# Varying a nanobody against the G domain of Era

The target was the Era-type G domain of the GTPase Era from Campylobacter lari: KSGFVSIVGRTNAGKSSILNSLLEEKIAMVSHKQNATRRKINAIIMHEKNQVIFIDTPGLHASSKAINQLMIDLAIKSIADCDVILFVASIYDDIIDYENFLKLNPKVPHIVLINKVDLADKKTLLSKLAQYNQFSSYFSAIIPYSIKQKFHKKILLDELVKYLPE

The starting binder was a nanobody of 126 residues: EVQLLESGGGEVQPGGSLRLSCAASGFTPSKYSMSWYRQAPGKQREWVSTINSDGHNPYAESVKGRFTISRDNAKNTLYLQMSSLRAEDTAVYYCAALEAPGPNAGVVSRPEDFYWGQGTLVTVKP

A model of the two together, with the target as the first chain:
Amino acid sequence: KSGFVSIVGRTNAGKSSILNSLLEEKIAMVSHKQNATRRKINAIIMHEKNQVIFIDTPGLHASSKAINQLMIDLAIKSIADCDVILFVASIYDDIIDYENFLKLNPKVPHIVLINKVDLADKKTLLSKLAQYNQFSSYFSAIIPYSIKQKFHKKILLDELVKYLPE
Amino acid sequence: EVQLLESGGGEVQPGGSLRLSCAASGFTPSKYSMSWYRQAPGKQREWVSTINSDGHNPYAESVKGRFTISRDNAKNTLYLQMSSLRAEDTAVYYCAALEAPGPNAGVVSRPEDFYWGQGTLVTVKP
């Protein structure tokens, strides 16, 4: 399988750290800037015979504040041009961030990644999962995640590959 | 086989009180996080409160101070005590359970991994 993943979330949710961690596992080809007019590629990661292509999505979270409507429309179009969206929030982020993401009415499947779960106790994680469950009709899966747990990377890539085309 | 059955719904006047029950079977209470949700007609389902094995009980802002979640482990029953009820509290109330991942489980949870009751209707007259 080979396909495109749009990674979205607020600036400090850990998006860059997740990508860098995936690259360090010897899973990926090196990030390569393409001159294509449609997409900016952040990373190309090979996972077991599958190609997972992470593309940049212009600051969707920041667009709620100071970005004009044209930039919002471009962000919406960018997420619609991928095969699956990875929505990243930290364990301590308010669920309003996800609610705002849903207002964009994404047209492709998305996975919720709850990052930095190593910083929280089990009670905090379960409460956060329960809060996201009110929106379970919208997401395809929710994954508690920590870059410090190597097996989480495999679980994430295995789940993402399910939504990629042949 | 987790099974959840809500009861205790009915009609109530504004300012009134009501106690919902959720009878649970098929699981060990310490292994599950249990929650209440509600869905008004034509509205998105809304998280209300969660009770965990350690008794930590967060609430949605819309119900904080008016609703109290509790559990009777001997009866395997979750409760929602509702007071100072308002018209906007009118909804079908659902009990739900999520199996807690162990500390070593990188767990993918899907919508079907959340266990739901059938709901109980609460109507607060205008």

Numbering is sequential along each chain and follows no antibody scheme. Every structure and binding verdict here came from computation, with no experiment behind it.

The site centred on a helical stretch of the target from K122 to S136 and the strand from A141 to P144. The nanobody's framework residues Y37, Q44 and W47 gathered around target Q134, while CDR2 lay against target K123. In CDR3, S109 formed a backbone hydrogen bond with target I142, and R110 made a salt bridge with target E159.

Each variant was built on the best design so far, called the parent, and compared with it.

## 1. N52Y, G106D and V107I

Together, N52Y, G106D and V107I were expected to weaken binding greatly. Binder position 52 left target K123 to pack on L126 and hydrogen-bond to its backbone. In CDR3, where the old residues had only grazed the target, D106 formed a salt bridge with target K122 and I107 rested on target I155.

Meanwhile, framework Y37 lost its packing on target A130 and its hydrogen bond to N133. The new contacts may have come at the expense of the overall fit, and the parent was kept.

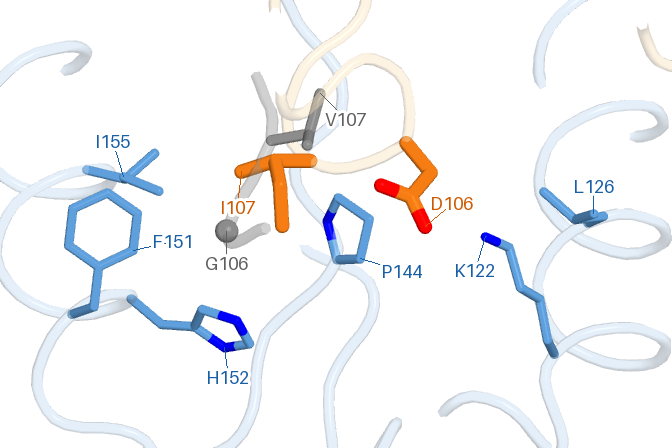
V107I and G106D, with old side chains in gray, new ones in orange, and target residues including K122, H152 and I155 in blue. In every panel, a dashed line is a polar contact in that particular model; the description keeps to bonds found in a majority of the models.

## 2. N104Y, G106I and F114N

Predicted affinity for N104Y, G106I and F114N was severely compromised. In the parent, N104 and G106 brushed target F151, and F114 lay against target N133. The variant could not be placed reliably on the target, so its contacts offered no explanation. It was dropped.

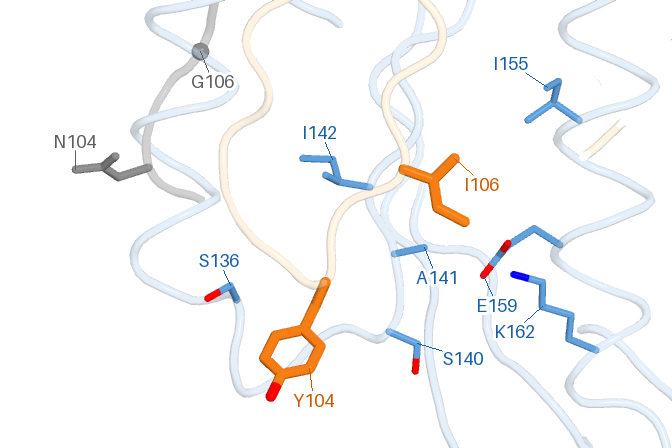
G106I and N104Y near target I142, I155 and E159, with the old binder laid onto the new pose.

## 3. K31I and V107T

The K31I and V107T changes seemed to hurt modelled binding. Binder position 31, previously without a steady contact, just reached target L126. T107 turned valine's glancing touch into packing on target H152 and a hydrogen bond to the backbone of P144. Binder Y37, A100 and V108 each lost packing, which perhaps outweighed the gains. The parent stayed.

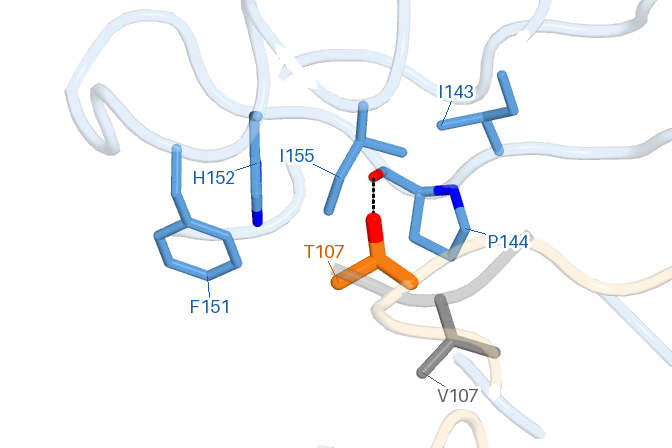
V107T beside target P144, H152 and I155.

## 4. D54E, L98Y and R110Y

What D54E, L98Y and R110Y did to predicted binding was reduce it sharply. The original residues had met target K123, L129 and E159, respectively. Tyrosine cannot reproduce arginine's salt bridge, a plausible cost, but with no dependable pose the cause remained open. None of the mutations was retained.

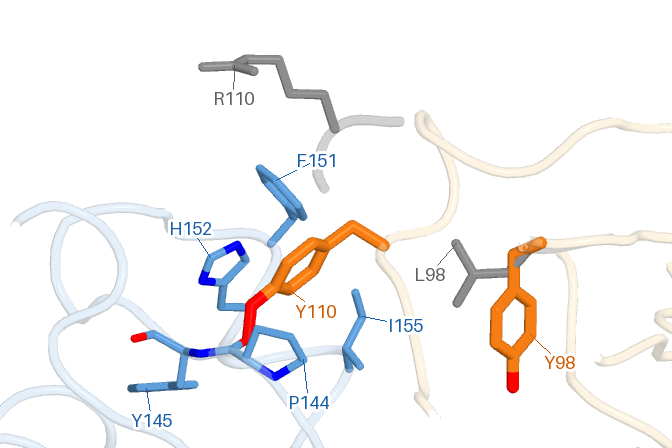
R110Y and L98Y near target P144, Y145 and F151, with the old binder superposed on the new pose.

## 5. N57S

Frankly, the N57S mutant looked like a step backward in the prediction. Neither asparagine nor serine held a steady target contact at this CDR2 position. Nearby, binder N52 shifted from target K123 to L126, but the contacts did not clearly explain the decline. N57 was kept.

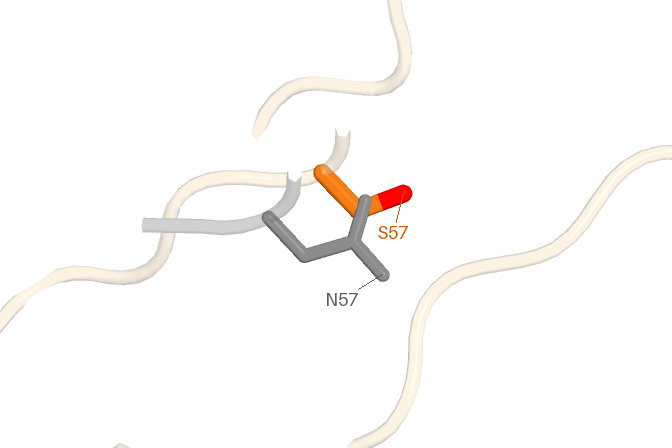
N57S, with no target residue close enough to draw.

## 6. N52D, D54Q and L98F

The variant with N52D, D54Q and L98F was computed to bind about as strongly as the parent. Both CDR2 positions let go of target K123, and D52 settled on target L126. Binder position 98 also moved to that leucine, from target L129. Binder Y37 lost the same contacts as in variant 1, so those losses alone did not signal a poor design. The parent stood.

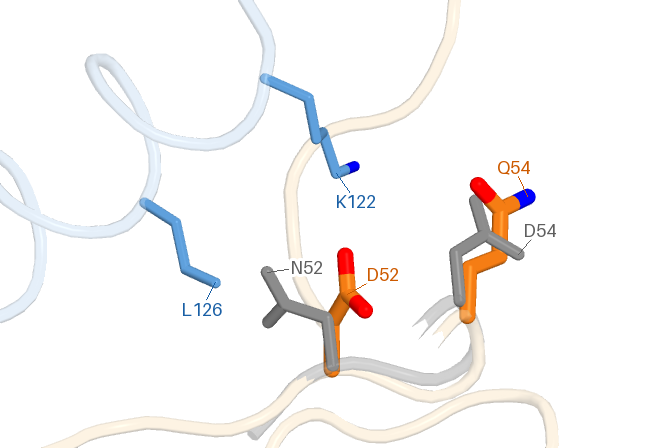
N52D and D54Q with target K122 and L126, the old binder overlaid on the new pose.

## 7. T50V, P101M and S109E

T50V, P101M and S109E were expected to weaken binding substantially. Binder V50 packed against target S127 and A130, where threonine had hardly reached, while M101 gave up proline's light contact with the same helix. E109 preserved the bond to target I142, which runs between backbones and needs no particular side chain. No single mutation could be blamed, and all were discarded.

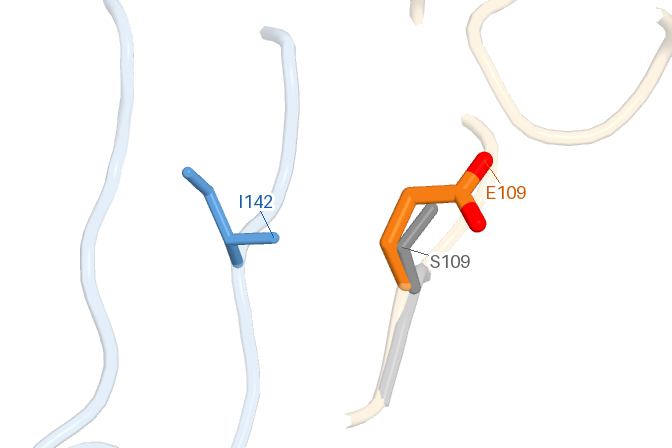
S109E next to target I142.

## 8. N52W, P101M and F114D

With N52W, P101M and F114D, modelled affinity was badly compromised. Binder W52 lay on target K122 and L126 instead of K123, M101 reached target L129 and A130, and D114 replaced packing on target N133 with a hydrogen bond.

Both variants containing P101M fared very poorly despite different methionine contacts. Proline's rigidity may help shape CDR3, although that mutation was never isolated. The parent remained.

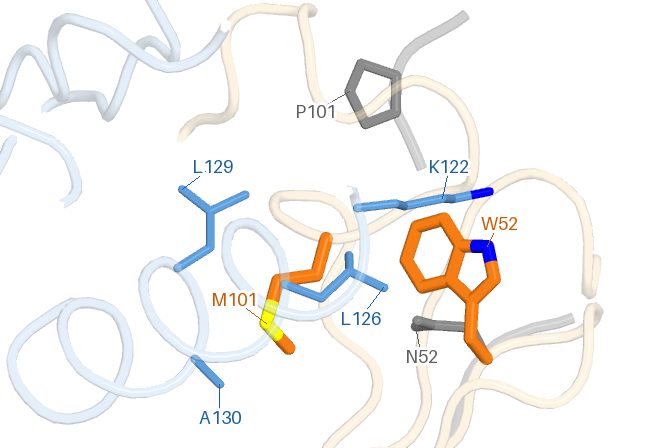
P101M and N52W with target K122, L126, L129 and A130, the old binder laid onto the new pose.

## 9. P58Q and G106I

The P58Q and G106I changes seemed to do little to predicted binding. Both positions had been at the fringe of the interface. Now Q58 hydrogen-bonded to target S127, and I106 nestled against target P144, F151 and H152. Framework hydrogen bonds to target N133 and Y138 disappeared, possibly cancelling the benefit. Neither mutation was carried forward.

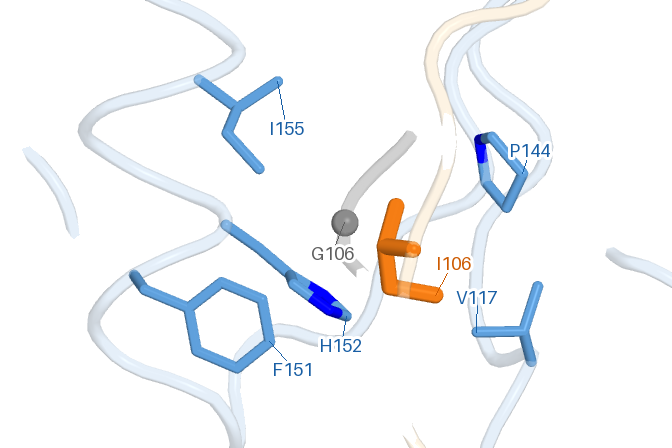
G106I among target P144, F151, H152 and I155.

## 10. G106D

What G106D alone did to computed binding was improve it. Glycine had only skimmed target F151, H152 and I155, whereas aspartate hydrogen-bonded to H152. The backbones of binder N104 and A105 also gained bonds to that histidine.

A carboxylate is a good hydrogen-bond acceptor, and here it may have steadied the whole loop segment. In variant 1 the same aspartate had paired with target K122 instead, a reminder that companions can mask a useful mutation. This variant became the parent.

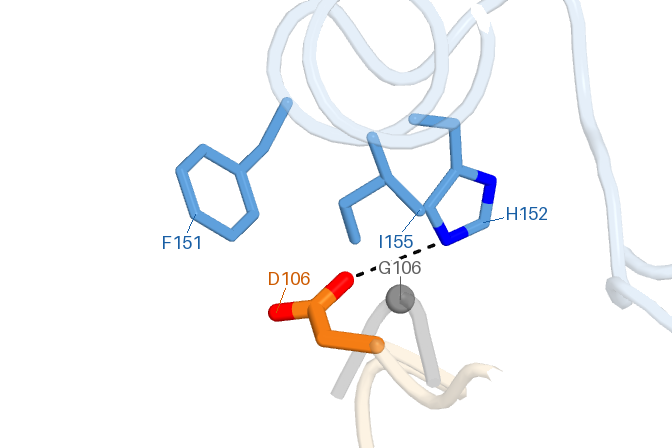
G106D beside target F151, H152 and I155.

## 11. L98F and V108H

The L98F and V108H mutant looked, in the model, like a long step backward. Binder L98 had touched target L129, and V108 had sat against target I143 and E159. No trustworthy pose emerged for the variant. Since L98F had been tolerated in variant 6, suspicion fell on placing a larger, polar histidine against the strand, though the backgrounds differed. Both mutations were dropped.

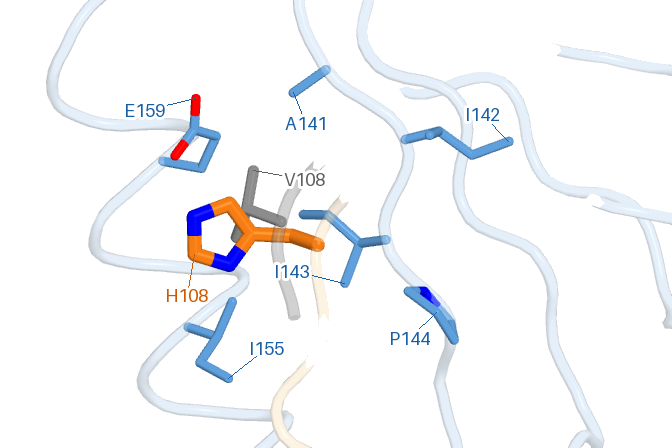
V108H near target I143, I155 and E159.

## 12. N52D, N104Y and A105Y

The variant carrying N52D, N104Y and A105Y was predicted to bind about as well as its parent. Both tyrosines kept their backbone bonds to target H152, with Y104 adding packing on target F151 and Y105 on target V117, K122 and L125. Binder position 52 again traded target K123 for L126, and binder S33 and Y37 lost contacts. Gains and losses may have balanced, and the parent was unchanged.

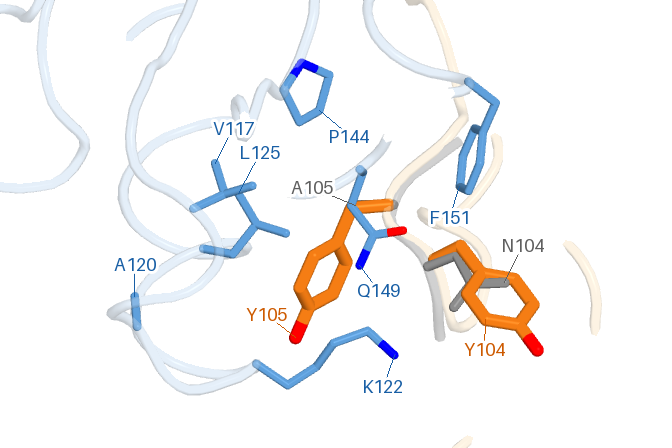
A105Y and N104Y with target V117, K122, L125 and F151.

## 13. A105Y and F114V

A105Y with F114V was expected to improve binding. Alanine had offered only its backbone bond to target H152. Y105 kept this, packed against target V117, K122 and L125, and hydrogen-bonded to the backbones of A120 and K122. The smaller V114 surrendered most of phenylalanine's contact with target N133, S136 and F139.

Tyrosine's ring and hydroxyl seem suited to a nonpolar patch edged by exposed backbone. Yet A105Y had brought no net gain in variant 12, so the credit belonged to the pair. Both entered the parent.

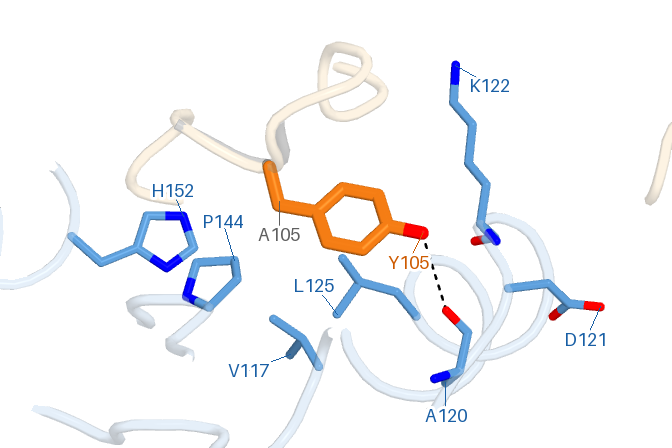
A105Y among target V117, A120, K122 and L125.

## 14. N52L, A100E and S109Y

Predicted affinity for N52L, A100E and S109Y was improved. Binder L52 held on to target K123 while adding L126. E100 formed a salt bridge with target K122, which alanine had scarcely touched, and also leaned on L126. Y109 kept the backbone bond to target I142 and added packing on L129.

Covering the helix's leucines while pairing with its lysine plausibly explained the gain, though the contributions could not be separated. All three were carried forward.

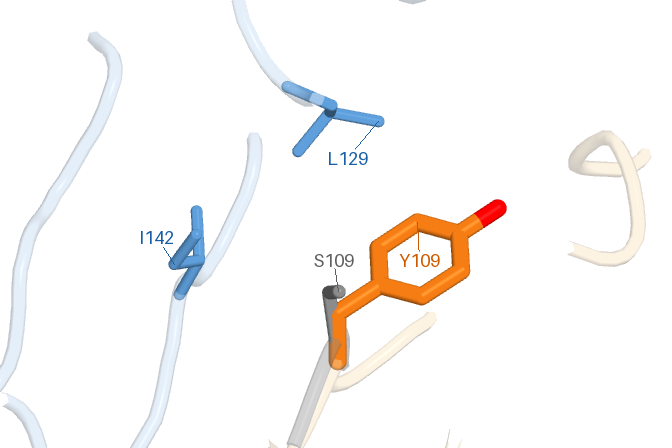
S109Y with target L129 and I142.

## 15. H56D

The H56D change seemed to leave modelled binding where it was. Histidine had rested on target K123, whereas aspartate hardly reached that lysine despite its complementary charge. Binder D54 formed a salt bridge with it instead, while binder L52 and P101 lost packing on target L126. H56 was retained.

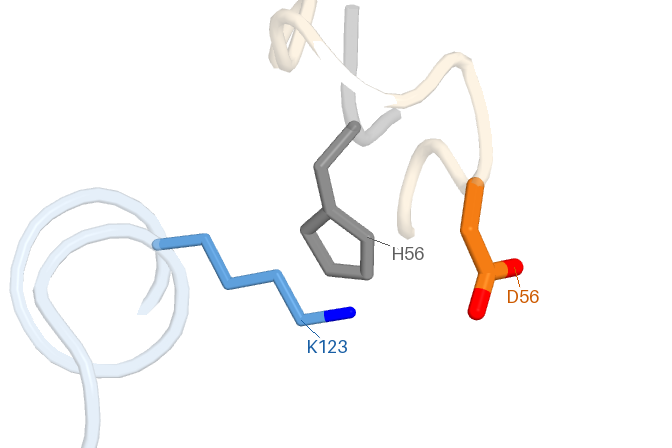
H56D near target K123, with the old binder superposed on the new pose.

## 16. L52F and V114L

What L52F and V114L did to predicted binding was essentially nothing. Binder F52 added target S127 to leucine's contacts, and L114 met target N133 as valine had. Framework R45 lost its hydrogen bonds to target N133 and S136. The extra bulk brought no evident advantage, so the parent stayed.

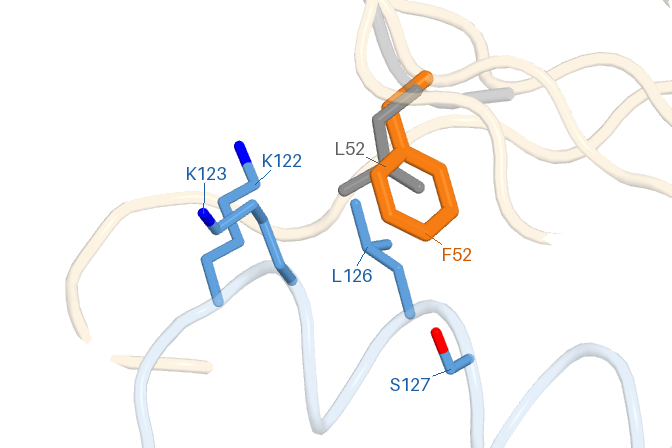
L52F with target K122, K123, L126 and S127.

## The resulting design

Variant 14 was the best overall, with predicted binding far better than that of the start. It carried N52L, A100E, A105Y, G106D, S109Y and F114V: EVQLLESGGGEVQPGGSLRLSCAASGFTPSKYSMSWYRQAPGKQREWVSTILSDGHNPYAESVKGRFTISRDNAKNTLYLQMSSLRAEDTAVYYCAALEEPGPNYDVVYRPEDVYWGQGTLVTVKP

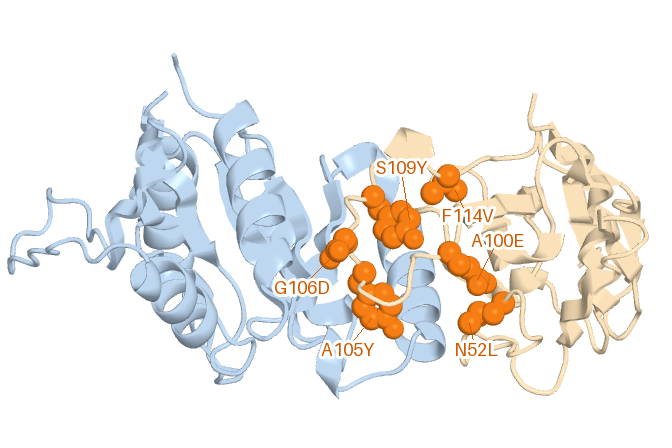
The whole final complex, with the target in pale blue, the binder in pale orange and side chains that differ from the start as orange spheres.

## What this target wants from a binder

The predictions favored a binder with framework Y37, Q44, R45 and W47 against the target helix around A130 to S136, and CDR3 spanning target K122, H152 and the strand. The clearest preference was for aspartate at binder position 106, hydrogen-bonded to target H152, because it helped as a single mutation.

Other preferences emerged only in combinations: tyrosine at 105 against target V117 and L125, glutamate at 100 facing target K122, a hydrophobic residue at 52 over target K123 and L126, and tyrosine at 109 reaching target L129 while its backbone paired with I142. Valine or leucine sufficed at binder position 114.

The predictions disfavored N57S and the pairing of K31I with V107T. They were much harsher on combinations that replaced binder P101, V108 or R110, or made position 114 polar, although none of those changes was tested alone. Added contacts were not enough in themselves, so each local gain is best weighed against the fit of the whole interface.